The starting design is a nanobody whose three binding loops sit against a largely helical patch of a LuxR-family bacterial regulatory protein from Nocardiaceae.

Target: MEFVQSTRMAPTCMAHVRGRRVNSRTPRLSAREIEVLLTWLRADSKQEVALELRVGVGTVNTHISRIRTKYINVGRPAPTKAALFARAIQDGHTTLDEW

Starting binder: QVQLVESGGGLVQPGGSLRLSCAASGSVSSILLMGWYRQAPGEQRESVASMFNDGDTIYADSVKGRFTISRDNAKNTVALQMNSLKPEDTAVYYCHALDFGRRRAESYWGQGTQVTVSS

Folding the sequences together gives this model.
């Protein structure tokens, strides 16, 4: 929730064409996708995520796969957990101070 | 285990420059990023600049345009060029490495180097 406020208005060049902004390469993740992502980045296994979020492991796998597809679609593939962590930091879904 | 050794702190006048350096050793193959944090007396430690192993960088808003992070890929070293220094940059600067192996992230810290900006 707070990530939205901290990333919203950093508009050094907000007058420029929106289609070329760096933010246009940031995939739109739902609140649930962000929750699953951040929970997984702190877990040793997807089974731990499933337990914590009270869903099936299949649901966790589906969300992670959807997140990865979204990153592929914007040309920023994240094929590993470490790559997803980097994306989460780069896109402001979490901050280095929290790790 | 990762060991971090930083150097380059000191006393400098406002408007001056310093360059910090940090070398990582030990189990360095899974380091995802290296960078710098700082902590002024009575304040929380804050991120200053970080560089991912693919070269992407993150800077705190307060240092953008004045500080530049760079990396020597072969030696697992990172440097922070600090230009146009201000009294509010006074702090202990810590080298930071984030190791993200197969499981969860783990942070490693240097012992810190003092940077003092005073006329």
């Amino acid at each position: 929730m707070e990530f939205v406020q901290s990333t919203r208005m950093a508009p050094t060049c907000m007058a420029h064409v929106r289609g070329r902004r760096v933010n246009s390469r940031t995939p739109r993740l739902s609140a649930r996708e962000i929750e699953v992502l951040l929970t997984w980045l702190r877990a040793d296994s997807k089974q731990e995520v499933a337990l914590e979020l009270r869903v099936g492991v299949g649901t966790v796998n589906t969300h992670i796969s959807r997140i990865r597809t979204k990153y592929i679609n914007v040309g920023r593939p994240a094929p590993t957990k470490a790559a997803l962590f980097a994306r989460a930091i780069q896109d402001g879904h979490t901050t280095l101070d929290e790790w | 285990q990762v060991q971090l050794v930083e150097s380059g702190g000191g006393l400098v006048q406002p408007g001056g420059s310093l360059r910090l350096s940090c070398a990582a050793s030990g189990s360095v193959s899974s380091i995802l990023l290296m960078g710098w944090y700082r902590q002024a007396p009575g304040e929380q430690r804050e991120s200053v600049a970080s560089m991912f192993n693919d070269g992407d960088t993150i800077y705190a808003d307060s240092v953008k345009g004045r500080f530049t992070i760079s990396r020597d890929n072969a030696k697992n070293t990172v440097a922070l060029q600090m230009n146009s220094l201000k009294p509010e940059d006074t702090a202990v600067y810590y080298c930071h490495a984030l190791d993200f192996g197969r499981r969860r992230a783990e942070s490693y810290w240097g012992q810190g180097t003092q940077v003092t900006v005073s006329s």

Every structure and outcome here is computed, with no binding experiment behind it. Numbering is sequential along each chain, not by an antibody scheme.

In the binder's CDR1, L32 rests on target F85 and L33 on target L96. In CDR2, F52 covers target A86, I89 and Q90, and D56 hydrogen-bonds to Q90. In CDR3, L98, F100 and A105 lie against the target surface around F85 and W99, while R103 and R104 reach target D44. Each step alters the baseline, meaning the best design so far.

Step 1 changes I to L at position 58 in CDR2, where the isoleucine grazes target I89. What does this do to affinity?

Result: Predicted affinity is about unchanged, and the baseline stays. The pose shifts, but leucine also only grazes I89, which may be why the swap matters little.

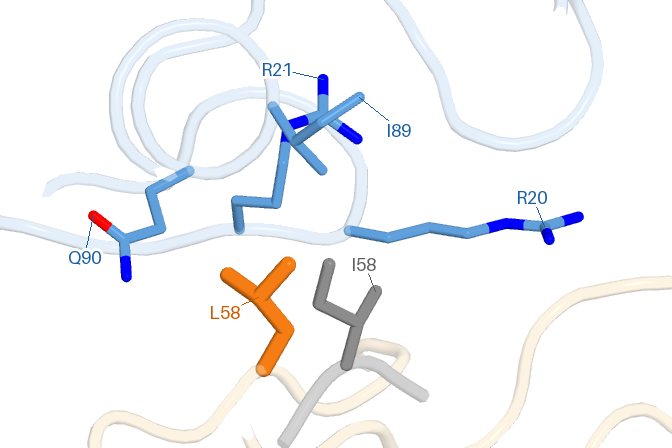
I to L at position 58 near target I89 and Q90, with the old side chain gray, the new one orange and target residues blue. Each close-up shows one of several predicted models, with close polar atoms joined by dashes; the text follows the consensus of the predictions, so the two can differ.

Step 2 changes F to E at position 100, whose ring lies against target K81, A82 and F85. How does this look for binding?

Result: Poor; predicted binding deteriorates sharply, and no reliable pose emerges. Despite the nearby lysine, this patch probably needs a nonpolar partner, and burying a charge is costly.

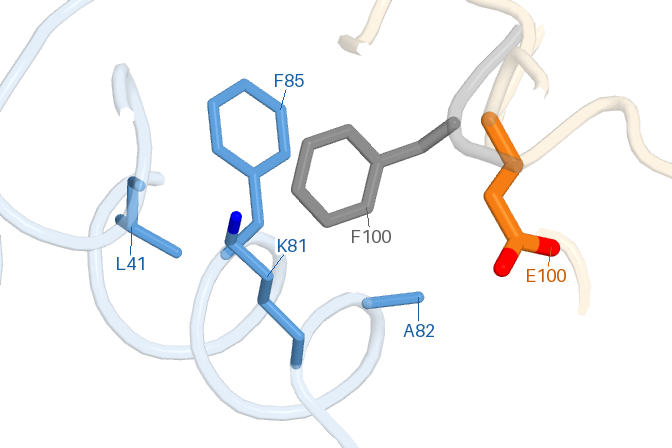
F to E at position 100, laid onto the earlier pose beside target K81, A82 and F85.

Step 3 changes L to I at position 98, which leans on target F85. Does the variant lose or gain affinity?

Result: It gains predicted affinity and becomes the baseline. Isoleucine keeps the F85 contact, while new hydrogen bonds join binder framework residue Y37 to target D97 and binder S107 to the backbone of target W99. Branching closer to the backbone may steady this stretch of CDR3.

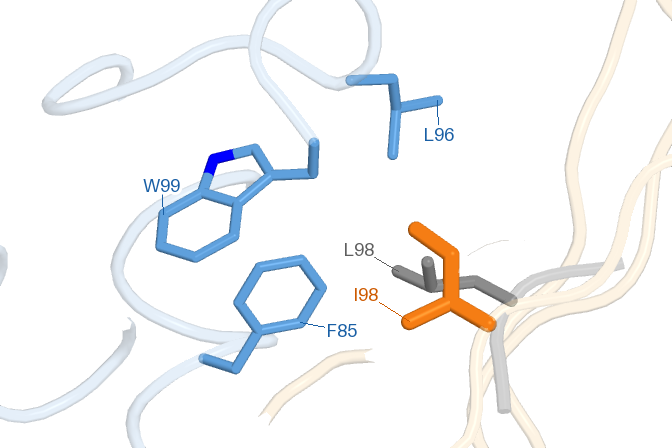
L to I at position 98, with target F85, L96 and W99.

Step 4 changes L to M at position 32, R to L at 103 and S to Q at 107. L32 touches target A82 and F85, R103 hydrogen-bonds with target D44 and K81, and S107 bonds to the backbone of target W99. Is this an improvement or a regression?

Result: A large predicted regression, with no dependable pose. Lost hydrogen bonds could contribute, but no single change can be blamed.

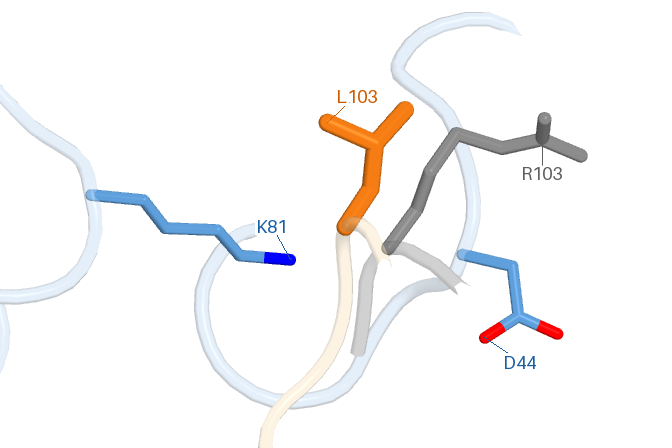
R to L at position 103, with target D44 and K81.

Step 5 changes R to E at position 104, which forms a salt bridge with target D44. Is the variant going to bind worse?

Result: Yes, it is predicted to bind worse. The pose shifts, binder L32 picks up target A86, and the glutamate only brushes target R42. Replacing the salt bridge with like charges is the likely cost.

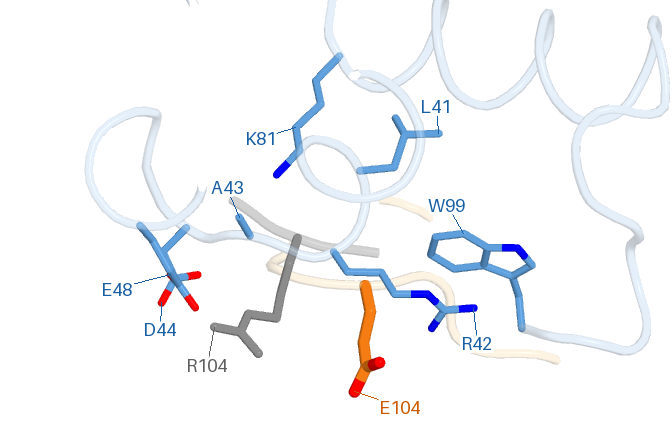
R to E at position 104, with target R42, A43 and D44.

Step 6 changes A to P at position 105, which sits against target F85 and W99. How does this affect affinity?

Result: It raises predicted affinity, and the proline is carried forward. It touches the same aromatic residues, although binder S107 loses its hydrogen bond to W99. Proline restricts the backbone and may hold the loop in a shape that fits.

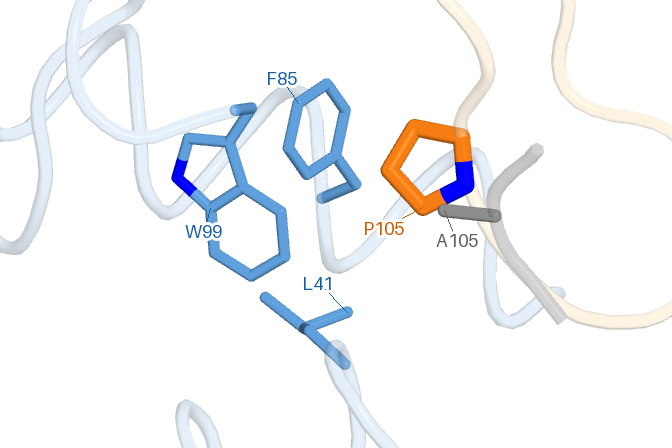
A to P at position 105, with target L41, F85 and W99.

Step 7 changes I to R at position 98, in contact with target F85. What does this do to affinity?

Result: It lowers predicted affinity greatly, leaving no convincing pose. A long, charged side chain probably fits badly where a compact, nonpolar one met the ring.

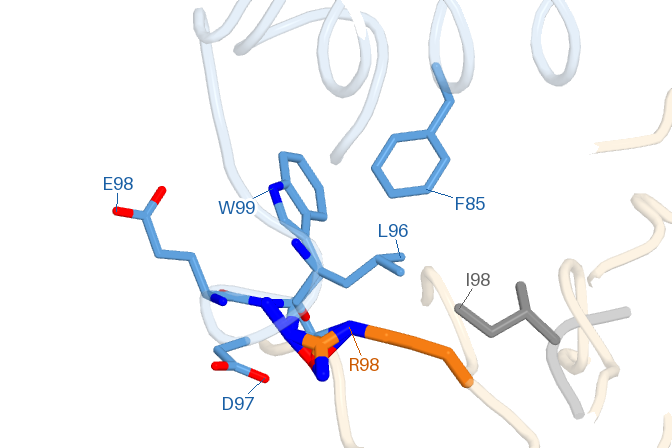
I to R at position 98, with target F85, L96 and W99.

Step 8 changes S to N at position 107, where the serine now only skims target W99. How does this look for binding?

Result: Promising: predicted binding improves, and this becomes the baseline. Asparagine hydrogen-bonds to the W99 backbone, plausibly because it reaches farther than serine. Binder D54 also gains a salt bridge with target R87, and binder R103 a hydrogen bond to the backbone of target D44.

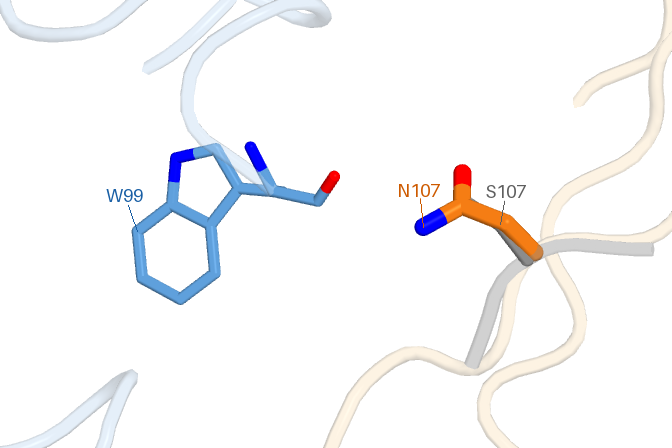
S to N at position 107, beside target W99.

Step 9 changes L to I at position 33, F to L at 52 and R to Y at 103. On the target, L33 meets L96, F52 covers A86, I89 and Q90, and R103 holds D44 and K81. Is affinity lost or gained?

Result: Neither, by the prediction, so the baseline stays. Position 33 now only skims target F85 and L96, position 52 gives up I89, and position 103 keeps just its backbone bond to K81. The thinner contacts do not explain the even outcome.

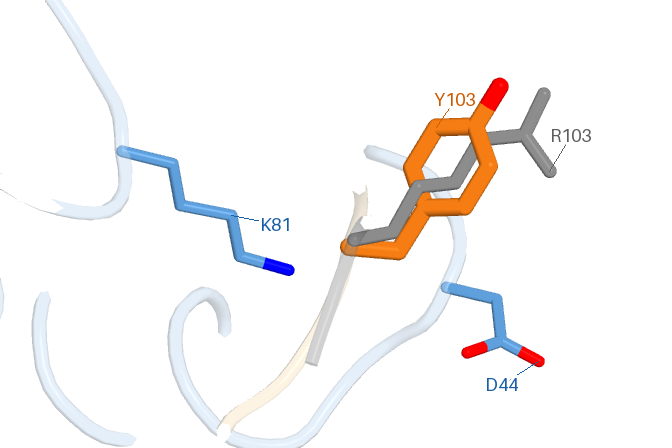
R to Y at position 103, with target D44 and K81.

Step 10 tries I to L at position 58 on the current baseline, where the isoleucine still grazes target I89. Is this an improvement or a regression?

Result: Neither; predicted binding is on par, and the change is not kept. In a shifted pose, leucine meets target F3 and Q5, while binder L33 leaves target L96 and binder R104 leaves target A43. Gains and losses may cancel.

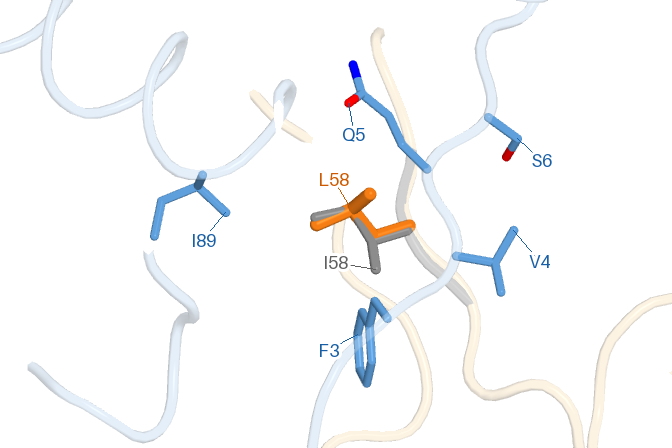
I to L at position 58 near target F3, Q5 and I89, with the old binder laid onto the new pose.

Step 11 changes R to K at position 104. The arginine pairs with target D44, touches A43 and hydrogen-bonds to the R42 backbone. Will the variant bind worse?

Result: No, it is expected to bind about equally, and arginine stays. Lysine preserves these interactions. Together with the glutamate result, this suggests that positive charge matters more here than exact shape.

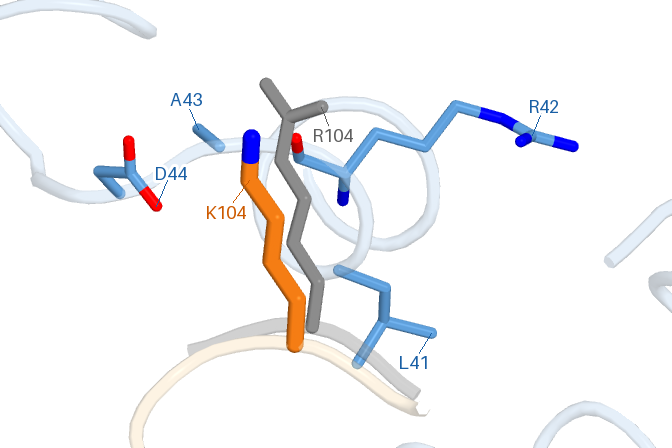
R to K at position 104 near target R42, A43 and D44, with the old binder laid onto the new pose.

Step 12 changes F to V at position 52, F to L at 100 and P to W at 105. On the target, F52 covers A86, I89 and Q90, F100 meets K81, A82 and F85, and P105 touches F85 and W99. How does affinity respond?

Result: Predicted affinity falls steeply, and the binder cannot be placed reliably. Lost aromatic surface or crowding by tryptophan could be responsible, but their effects are not separated.

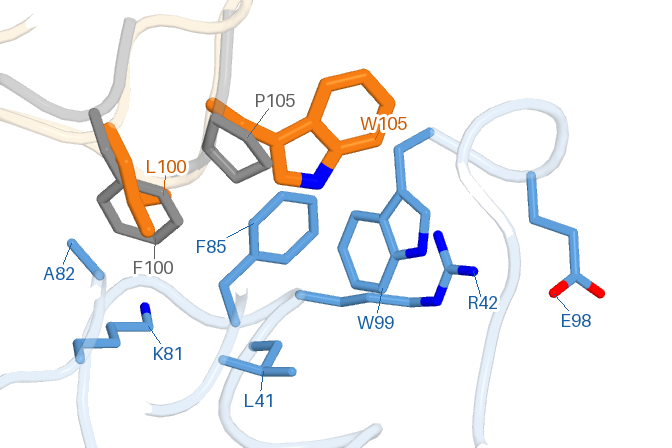
P to W at position 105 and F to L at 100, laid onto the earlier pose near target K81, F85 and W99.

Step 13 changes V to T at position 28, S to T at 50 and I to L at 58. V28 has no lasting target contact, while S50 brushes target L96 and I58 brushes target I89. What does this do to affinity?

Result: It raises predicted affinity, and all three changes enter the baseline. T28 still has no lasting contact, but T50 settles against L96 and L58 against I89. Binder L32 gains target A82, while binder D56 loses its hydrogen bond to target Q90. Closer nonpolar packing may explain the gain. Leucine at 58 made little difference alone, so credit goes to the set.

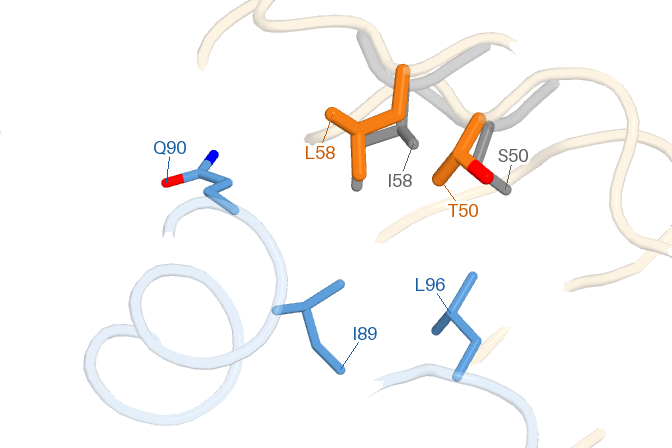
I to L at position 58 and S to T at 50, with target I89, Q90 and L96.

Step 14 changes H to F at position 96, F to Y at 100 and P to L at 105. Binder H96 grazes the target's L96, F100 meets target K81, A82 and F85, and P105 meets target F85 and W99. How does this look for binding?

Result: Poor; predicted binding deteriorates greatly. The new side chains reach the same partners, but the pose shifts, and binder T50, D56 and R103 lose their packing against target L96, Q90 and D44, respectively. The combined bulk may unseat the binder.

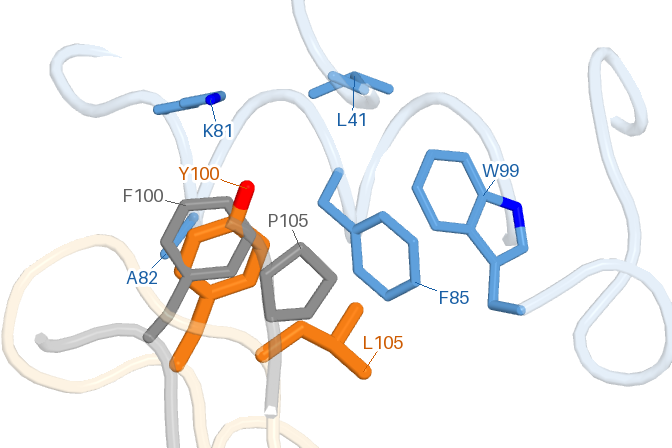
F to Y at position 100 and P to L at 105, with target K81, A82, F85 and W99.

Step 15 changes L to Y at position 33, which rests on target L96. Does the variant lose or gain affinity?

Result: It loses a great deal of predicted affinity. Tyrosine still contacts L96, but binder T50 no longer does, suggesting that the larger ring disturbs their shared fit.

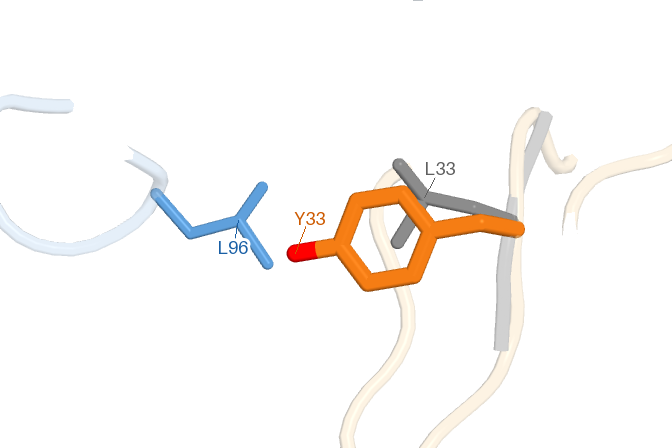
L to Y at position 33 beside target L96, with the old binder laid onto the new pose.

Step 16 changes T to K at position 50, also against target L96. Is this an improvement or a regression?

Result: A large predicted regression. Lysine touches L96, as binder I98 now does, but hydrogen bonds from binder Y37 to target D97 and from binder D54 to target Q90 disappear. Its length and charge probably suit this nonpolar spot poorly.

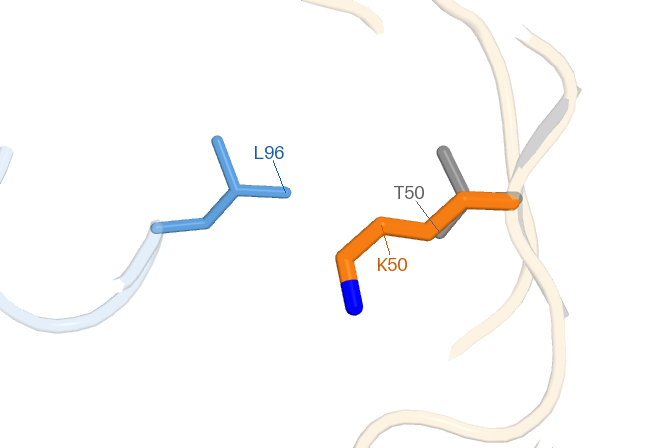
T to K at position 50 beside target L96, with the old binder laid onto the new pose.

The best design comes from step 13 and carries T28, T50, L58, I98, P105 and N107. It is predicted to bind far better than the start, with a confidently modelled interface.

Final binder: QVQLVESGGGLVQPGGSLRLSCAASGSTSSILLMGWYRQAPGEQRESVATMFNDGDTLYADSVKGRFTISRDNAKNTVALQMNSLKPEDTAVYYCHAIDFGRRRPENYWGQGTQVTVSS

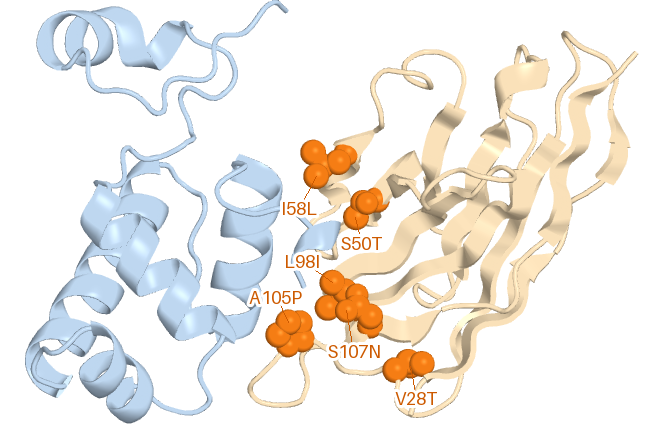
The final complex, with the target pale blue, the binder pale orange and side chains that differ from the start as orange spheres.

The predictions favor a closely fitted nonpolar core. Around target F85 and W99, that means binder L32, a compact branched residue at 98, phenylalanine at 100 and proline at 105. Target L96 is best met by modest side chains such as binder L33 and T50, and target I89 by nonpolar ones at 52 and 58.

Around that core, they favor a positive charge at 104 for target D44 and asparagine at 107 for the backbone of target W99. Binder Y37 and D54 add polar links to target D97, R87 and Q90, though neither was varied. The changes to avoid are charge at 50, 98 or 100, an acid at 104, a large ring at 33, and bulk added at 96, 100 and 105 together.